# Mutations in a nanobody designed against Clostridium FliT

The target was the flagellar protein FliT from Clostridium, or possibly one domain of it.

Target sequence: MNELRESLVKFNKLTLKIINNIKEGNIDSIDSLMDDRQEIINLIESIDYSKEEFIEICTELKIIENNNELEKMIKNKKEELRNEIGELKVTRKANSGYNHRNSNGLIFSKKI

Starting nanobody, numbered sequentially along the chain: EVQLVESGGGLVQAGGSLRLSCVASGITVRDNALAWYRQPPGNERDWVATIYLDNISYADSVKGRFTVSRDNAKNTLYLQMNSLEPEDTATYYCWDADDSIWGQGTLVTVSS

Co-folded model of the target and the binder:
């Protein structure tokens, strides 16, 4: 029984399901699906496998391509929402307390 | 309860063709990630193919010879096997990735 392949099939299915839901505008289940995907990642991390076997299966299932598409879609959706909320009325409020040109200093990651 | 029942196995000569069926209940073949696996006599189960939505992947050993399809009205997954070789001799299993459920399997024997 190939536990790695079975887990990667489940991972890829969840990725594709999230992509499909985003394309259809069905956002209600995305958080739970992302949690399920993370549980599979945690399981995969506990499995003993070679790097070569992992790469082979990912190539067969096109996992990297699908994951990259999902990441892009999530980034685009976050950007879309931020632009709609943050820029609609806030432009005039941004003159104080917010980023003054190229400052990445708001909400700094100093507690990293 | 999720149940998968394979059928269509039998004895076939090398170069021949055979179509396997997997009838599902408790899930739909339209909405679930499904796979075909095979277990050669005395060996571990090997992955054959996976299908979810429009995404279908095949093991290199069967590409171009085997085709997966679905009939949503009959809730049935198919595996069309062409150009069969003695090395394709195995018990073939349908697998539901979402529930980690296996069918009972159907035996395919390919003679020279």
């Amino acid at each position: 029984m190939n536990e790695l392949r079975e887990s990667l099939v489940k991972f890829n299915k969840l990725t594709l399901k999230i992509i499909n839901n985003i394309k259809e505008g069905n956002i209600d289940s995305i958080d739970s699906l992302m949690d399920d995907r993370q549980e599979i990642i945690n399981l995969i991390e506990s499995i003993d496998y070679s790097k070569e076997e992992f790469i082979e299966i990912c190539t067969e299932l096109k996992i990297i391509e699908n994951n990259n598409e999902l990441e892009k879609m999530i980034k685009n959706k976050k950007e879309e929402l931020r632009n709609e909320i943050g820029e609609l009325k806030v432009t005039r409020k941004a003159n104080s307390g917010y980023n003054h040109r190229n400052s990445n200093g708001l909400i700094f990651s100093k507690k990293i | 309860e999720v149940q998968l029942v394979e059928s269509g196995g039998g004895l076939v000569q090398a170069g021949g063709s055979l179509r396997l069926s997997c009838v599902a209940s408790g899930i739909t073949v339209r909405d679930n990630a499904l796979a075909w696996y095979r277990q050669p006599p005395g060996n571990e189960r090997d992955w054959v193919a996976t299908i979810y939505l429009d995404n279908i992947s095949y093991a290199d050993s069967v590409k171009g010879r085997f085709t997966v399809s679905r009939d949503n009205a009959k809730n049935t997954l198919y595996l069309q096997m062409n150009s069969l070789e003695p090395e394709d001799t195995a018990t073939y299993y349908c697998w539901d990735a979402d529930d980690s459920i296996w069918g009972q399997g159907t035996l395919v024997t390919v003679s020279s």

Every structure and outcome described here is a computed prediction, and none was measured in a laboratory.

Round 1. In the D98W variant, predicted recognition of the target was poorer than in the starting design. The binder's D98, in CDR3, had rested against the target's K13 and formed a salt bridge with it. Tryptophan replaced that carboxylate with a large, uncharged ring, and the variant could not be placed reliably on the target. Loss of the charge pair was a plausible cause. The starting sequence remained the working design.

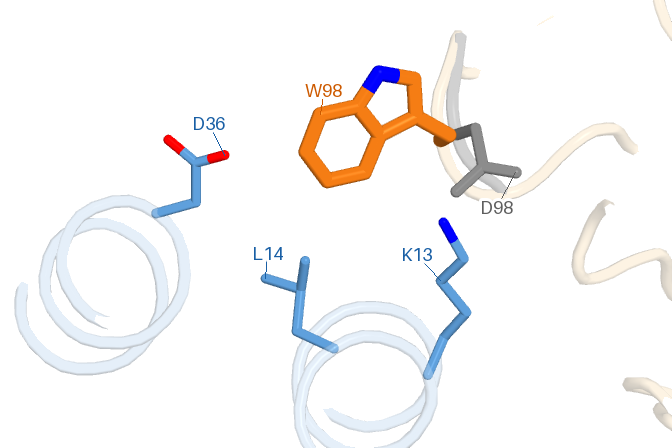
D98W laid onto the earlier design's pose near target residues K13, L14 and D36, with the old side chain in gray, the new one in orange and the target's residues in blue. The close-ups each come from a single predicted structure, whose polar contacts are dashed; the description keeps to bonds found in a majority of the models.

Round 2. The mutation modeled next was S100D, and it appeared to enhance binding to the target. Serine at this CDR3 position had made a hydrogen bond to the target's K10, and aspartate formed a salt bridge with the same lysine. The new carboxylate also lay near the target's E6, a like charge, but attraction to the lysine apparently outweighed any repulsion. S100D was carried into the working design.

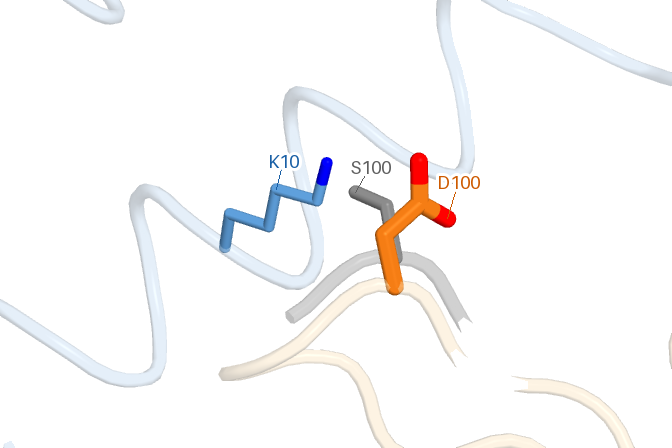
S100D with the target's K10.

Round 3. With L53M introduced, the predicted affinity of the binder for the target fell. Leucine at this CDR2 position lay against the target's N20, and so did methionine, so the contacts did not explain the decline. A longer, more flexible side chain may simply have cost more to hold in place. Leucine was retained.

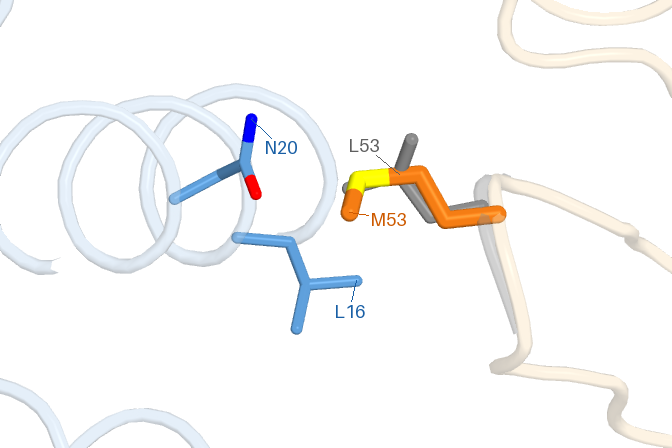
L53M with the target's L16 and N20.

Round 4. With Y52T included, the binder was expected to underperform the working design by a wide margin. The binder's Y52, in CDR2, lay across K13, L16 and K17 on a target helix. An aromatic ring suits such a surface, since the methylene stretches of lysines can join a leucine in forming a nonpolar patch. Threonine was probably too short to cover it, and no dependable binding arrangement emerged. The mutation was dropped.

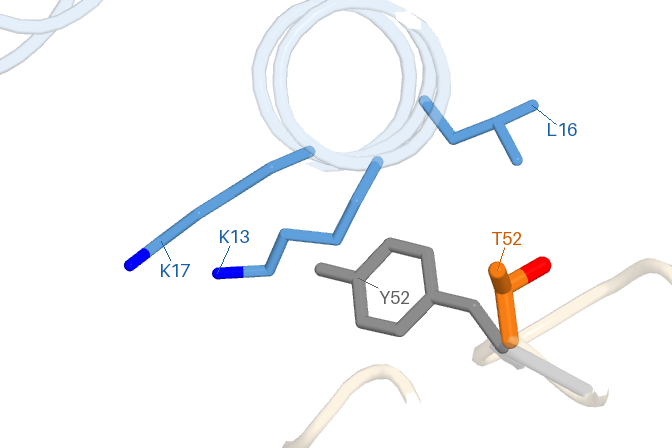
Y52T laid onto the earlier design's pose, with the target's K13, L16 and K17.

Round 5. After A97Y, the binder showed a large loss in predicted affinity relative to the working design. The alanine, in CDR3, had only grazed the target's V9 and K10. With tyrosine there, the position of the binder on the target became uncertain. The light contact evidently did not signal a cavity waiting to be filled, and the ring may have crowded the interface. Alanine stayed.

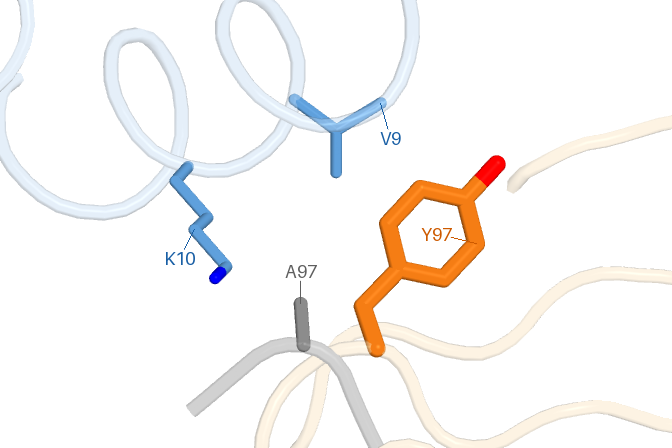
A97Y with the target's V9 and K10.

Round 6. In this binder, A33D sharply reduced predicted binding. The methyl group of A33, in CDR1, had sat against the target's K13. An acid beside a lysine might have offered a salt bridge, but the variant yielded no trustworthy complex. One reading is that the site called for a small nonpolar group, and that aspartate would have shed its water without reaching the lysine's charged tip. The working design was unchanged.

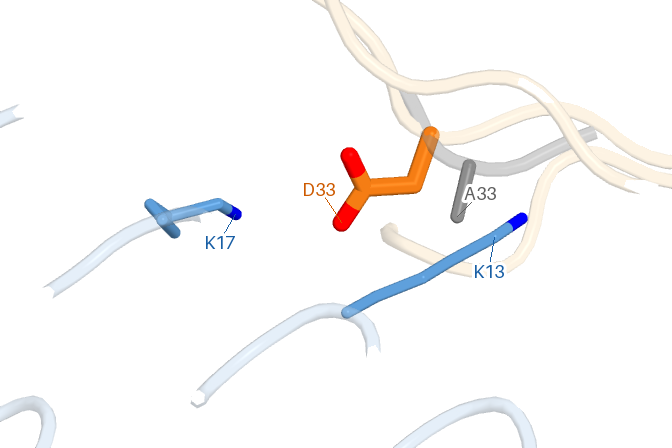
A33D with the target's K13 and K17.

Round 7. In the Y52W variant, predicted recognition of the target was much poorer. Tryptophan kept an aromatic surface at the CDR2 position facing the target's K13, L16 and K17, yet the binder no longer settled convincingly on the target. With a smaller and a larger residue both disfavored, the site seemed to depend on a particular shape. Tyrosine was kept.

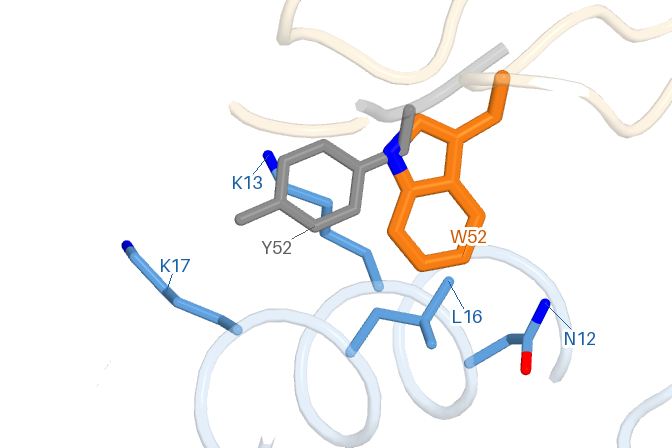
Y52W with the target's N12, K13, L16 and K17.

Round 8. The change modeled in this round was T50V, and it appeared to strengthen binding to the target. In the working design, this CDR2 threonine only brushed the target's V9 and L61, and valine did the same. Valine has nearly the shape of threonine, with a methyl in place of the hydroxyl, which may have better suited those nonpolar neighbors. Elsewhere, the binder's framework residue Y37 gained a hydrogen bond to the target's E6, and the binder's D100 no longer lay close to that glutamate. The benefit may therefore have come partly from a small adjustment of the wider interface. T50V joined S100D in the working design.

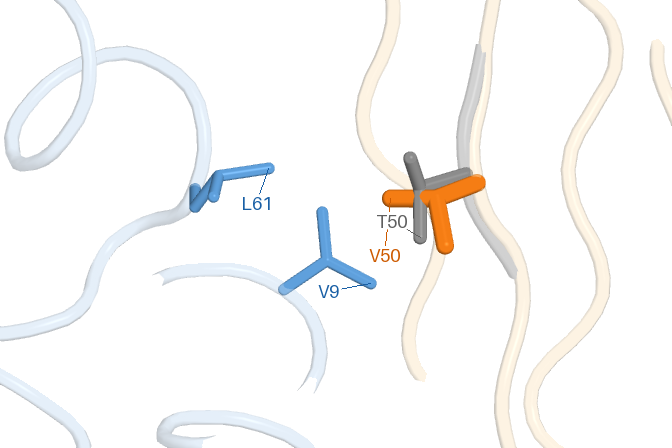
T50V with the target's V9 and L61.

Round 9. With D98L introduced, the computed affinity of the binder for the target fell steeply. Leucine is much closer to aspartate in size than tryptophan is, but it too was unable to form the salt bridge to the target's K13, and the modeled complex was again unreliable. The two replacements together suggested that the charge at this CDR3 position mattered and that nonpolar surface could not stand in for it. D98 was retained.

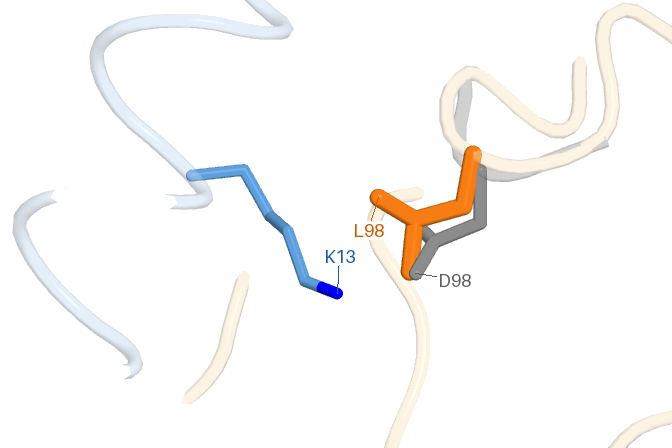
D98L laid onto the earlier design's pose, with the target's K13.

Round 10. When it carried Y52F, the binder was predicted to fall far short of the working design. Phenylalanine still lay across the target's K13, L16 and K17, lacking only the hydroxyl of tyrosine. Farther away, the binder's Y37 lost its hydrogen bond to the target's E6, and the binder's D100 again came near that acid. No hydrogen bond had been identified for the Y52 hydroxyl, so the local contacts did not account for so large an effect, although the group may have helped to seat the binder. The mutation was not kept.

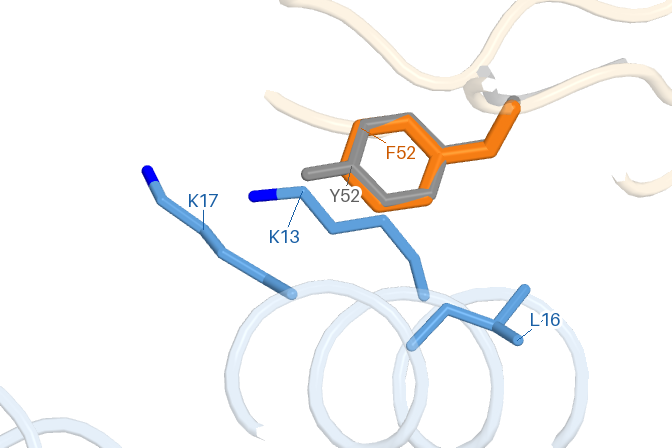
Y52F with the target's K13, L16 and K17.

Round 11. After Y52L, the binder showed a marked loss in expected affinity against the working design. Leucine offered a branched, nonpolar side chain to the target's K13, L16 and K17, but it had neither the flat face nor the hydroxyl of tyrosine. No clear binding mode was found, which suggested that hydrophobicity alone was insufficient here. Tyrosine remained.

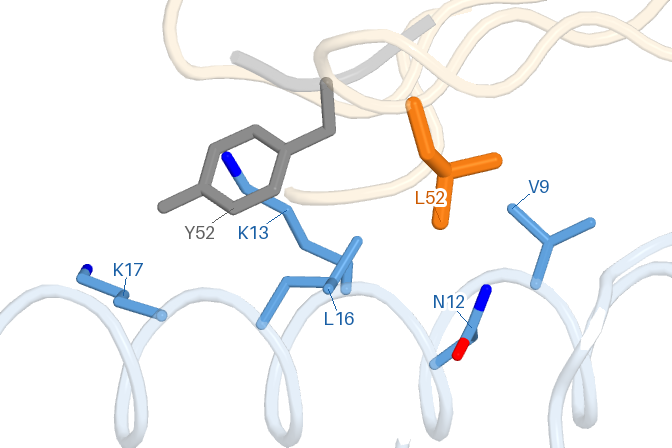
Y52L with the target's V9, N12, K13, L16 and K17.

Round 12. In this binder, A97S left predicted binding essentially unaltered. Serine made the same glancing contact with the target's V9 and K10 as alanine had. Set beside the tyrosine of round 5, this implied that the CDR3 position could accept a little polarity provided the side chain stayed small. With no advantage gained, the working design kept alanine.

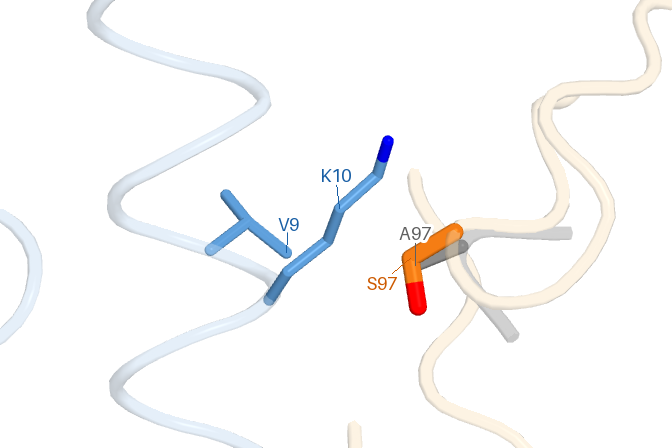
A97S with the target's V9 and K10.

Round 13. In the D31G variant, modeled recognition of the target was weaker. This CDR1 position had only marginal contact with the target's K13, both before and after. The hydrogen bond from the binder's Y37 to the target's E6 disappeared, however, and the binder's D100 moved close to E6. Glycine may have loosened the loop, or removed a longer-range attraction to the target's lysines, but the direct contacts did not settle the matter. D31 was kept.

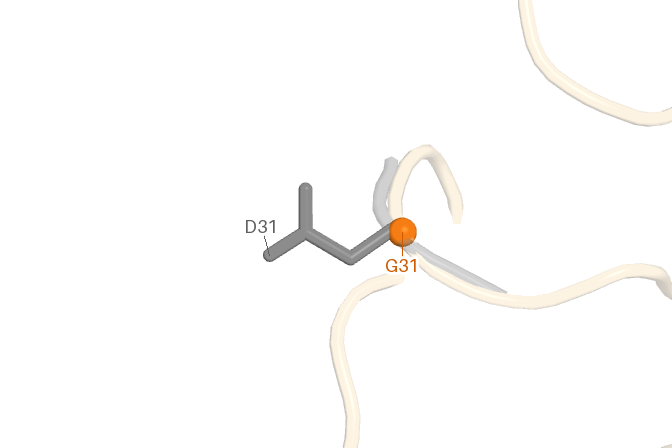
D31G, with no target residue close enough to be drawn.

Round 14. The mutation modeled here was Y52Q, and it appeared to impair binding to the target severely. Glutamine supplied hydrogen-bonding groups but no ring to lay over the target's K13, L16 and K17, and the binder's placement was left in doubt. Taken together, the replacements at this position suggested a need for the particular combination of ring, size and hydroxyl found in tyrosine. The working design stood.

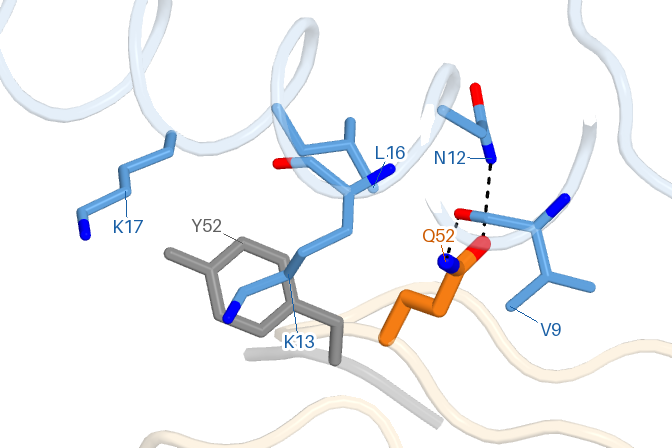
Y52Q with the target's V9, N12, K13, L16 and K17.

Round 15. With D100E introduced, the predicted affinity of the binder for the target declined. Glutamate preserved the salt bridge from CDR3 to the target's K10 and also lay against that lysine. However, the binder's Y37 lost its hydrogen bond to the target's E6, and the framework residue W102 lost contact with the target's M1. The extra methylene may have kept the charge pair at the price of shifting neighboring parts of the interface. Aspartate was retained.

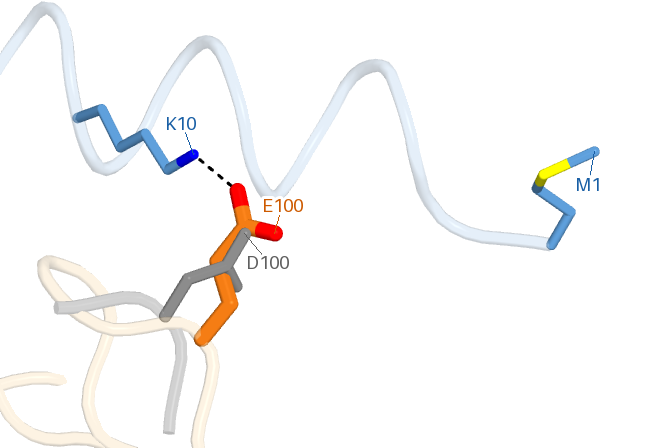
D100E with the target's M1 and K10.

Round 16. With N55Y in place, the binder was expected to trail the working design considerably. Asparagine at this CDR2 position touched the target's L16, as did tyrosine. The binder's framework residue R45 gained a hydrogen bond involving backbone with the target's N2. Against that, the binder's Y37 lost its bond to the target's E6, its W102 parted from the target's M1, and its D100 approached E6. These scattered changes suggested that accommodating the ring had displaced the binder. The mutation was dropped.

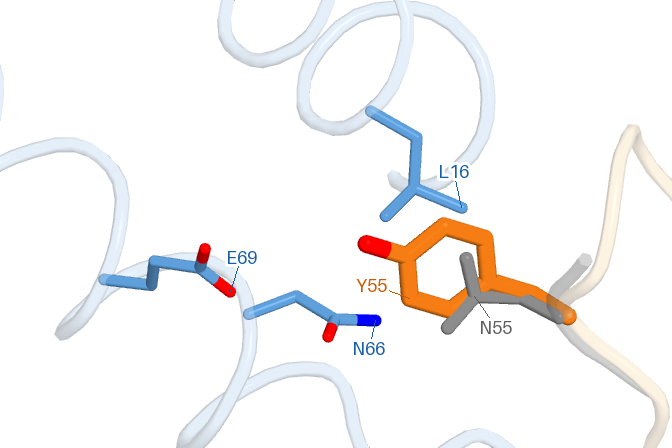
N55Y with the target's L16, N66 and E69.

Round 17. After D100W, the binder showed a large drop in predicted affinity relative to the working design. Tryptophan gave up the salt bridge to the target's K10 and leaned on the target's E6 and S7 instead. The binder's Y37 came against the target's R5, and its D98 gained a hydrogen bond involving backbone with K10, while its W102 lost the target's M1. The new contacts apparently could not make up for the missing charge pair and the added bulk. Aspartate stayed.

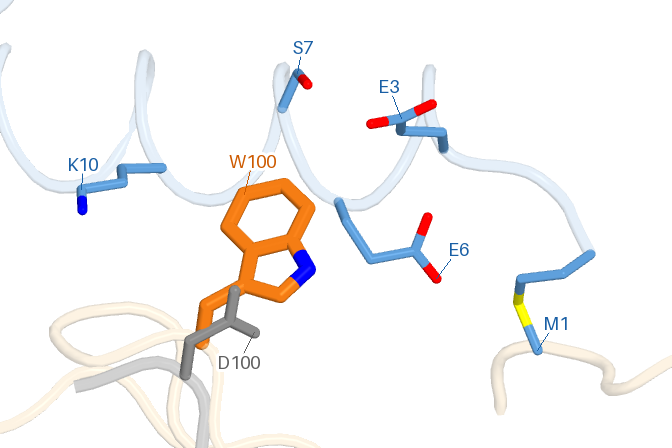
D100W with the target's M1, E3, E6, S7 and K10.

The best design overall was that of round 8, carrying S100D and T50V. It was predicted to bind far better than the starting nanobody, and its interface was modeled with confidence.

Final sequence: EVQLVESGGGLVQAGGSLRLSCVASGITVRDNALAWYRQPPGNERDWVAVIYLDNISYADSVKGRFTVSRDNAKNTLYLQMNSLEPEDTATYYCWDADDDIWGQGTLVTVSS

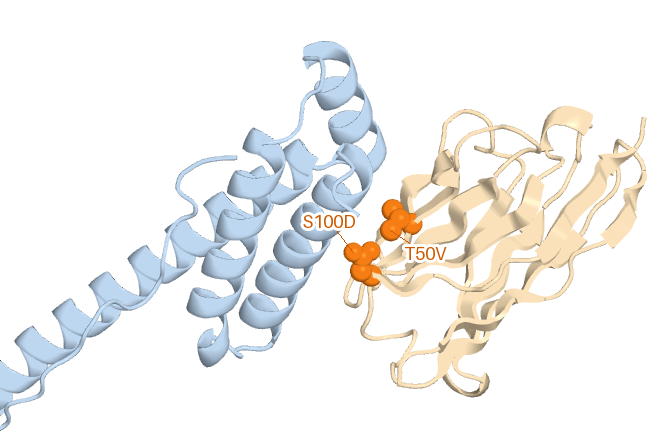
The whole final complex, with the target in pale blue, the binder in pale orange and the side chains that differ from the start as orange spheres.

Against this largely helical site on FliT, the predictions favored a binder that met the target's lysines with well-placed acids: D98 for the target's K13, and D100 for its K10. At position 100, aspartate was preferred to serine, to the longer glutamate and especially to tryptophan. They also favored tyrosine at binder position 52, spanning the target's K13, L16 and K17, where every substitute tried was much worse, even phenylalanine. Around these anchors, the preferred binder residues were alanine at 33, alanine or serine at 97, valine at 50, leucine at 53, asparagine at 55 and aspartate at 31.

The rest of the modeled interface came from binder residues that were never varied, so their preferences remained untested. Y37 hydrogen-bonded to the target's E6, and S57 to the backbone of its E60. W47 covered the target's R5, E60 and L61, W95 its E6, V9 and K10, and W102 its M1. The predictions argued against trading either salt bridge for nonpolar surface, placing an acid at 33 merely because a lysine was near, or adding aromatic bulk at 55 or 97. They also favored keeping the bond from Y37 to the target's E6, which was lost in several weaker variants whose own local contacts had survived.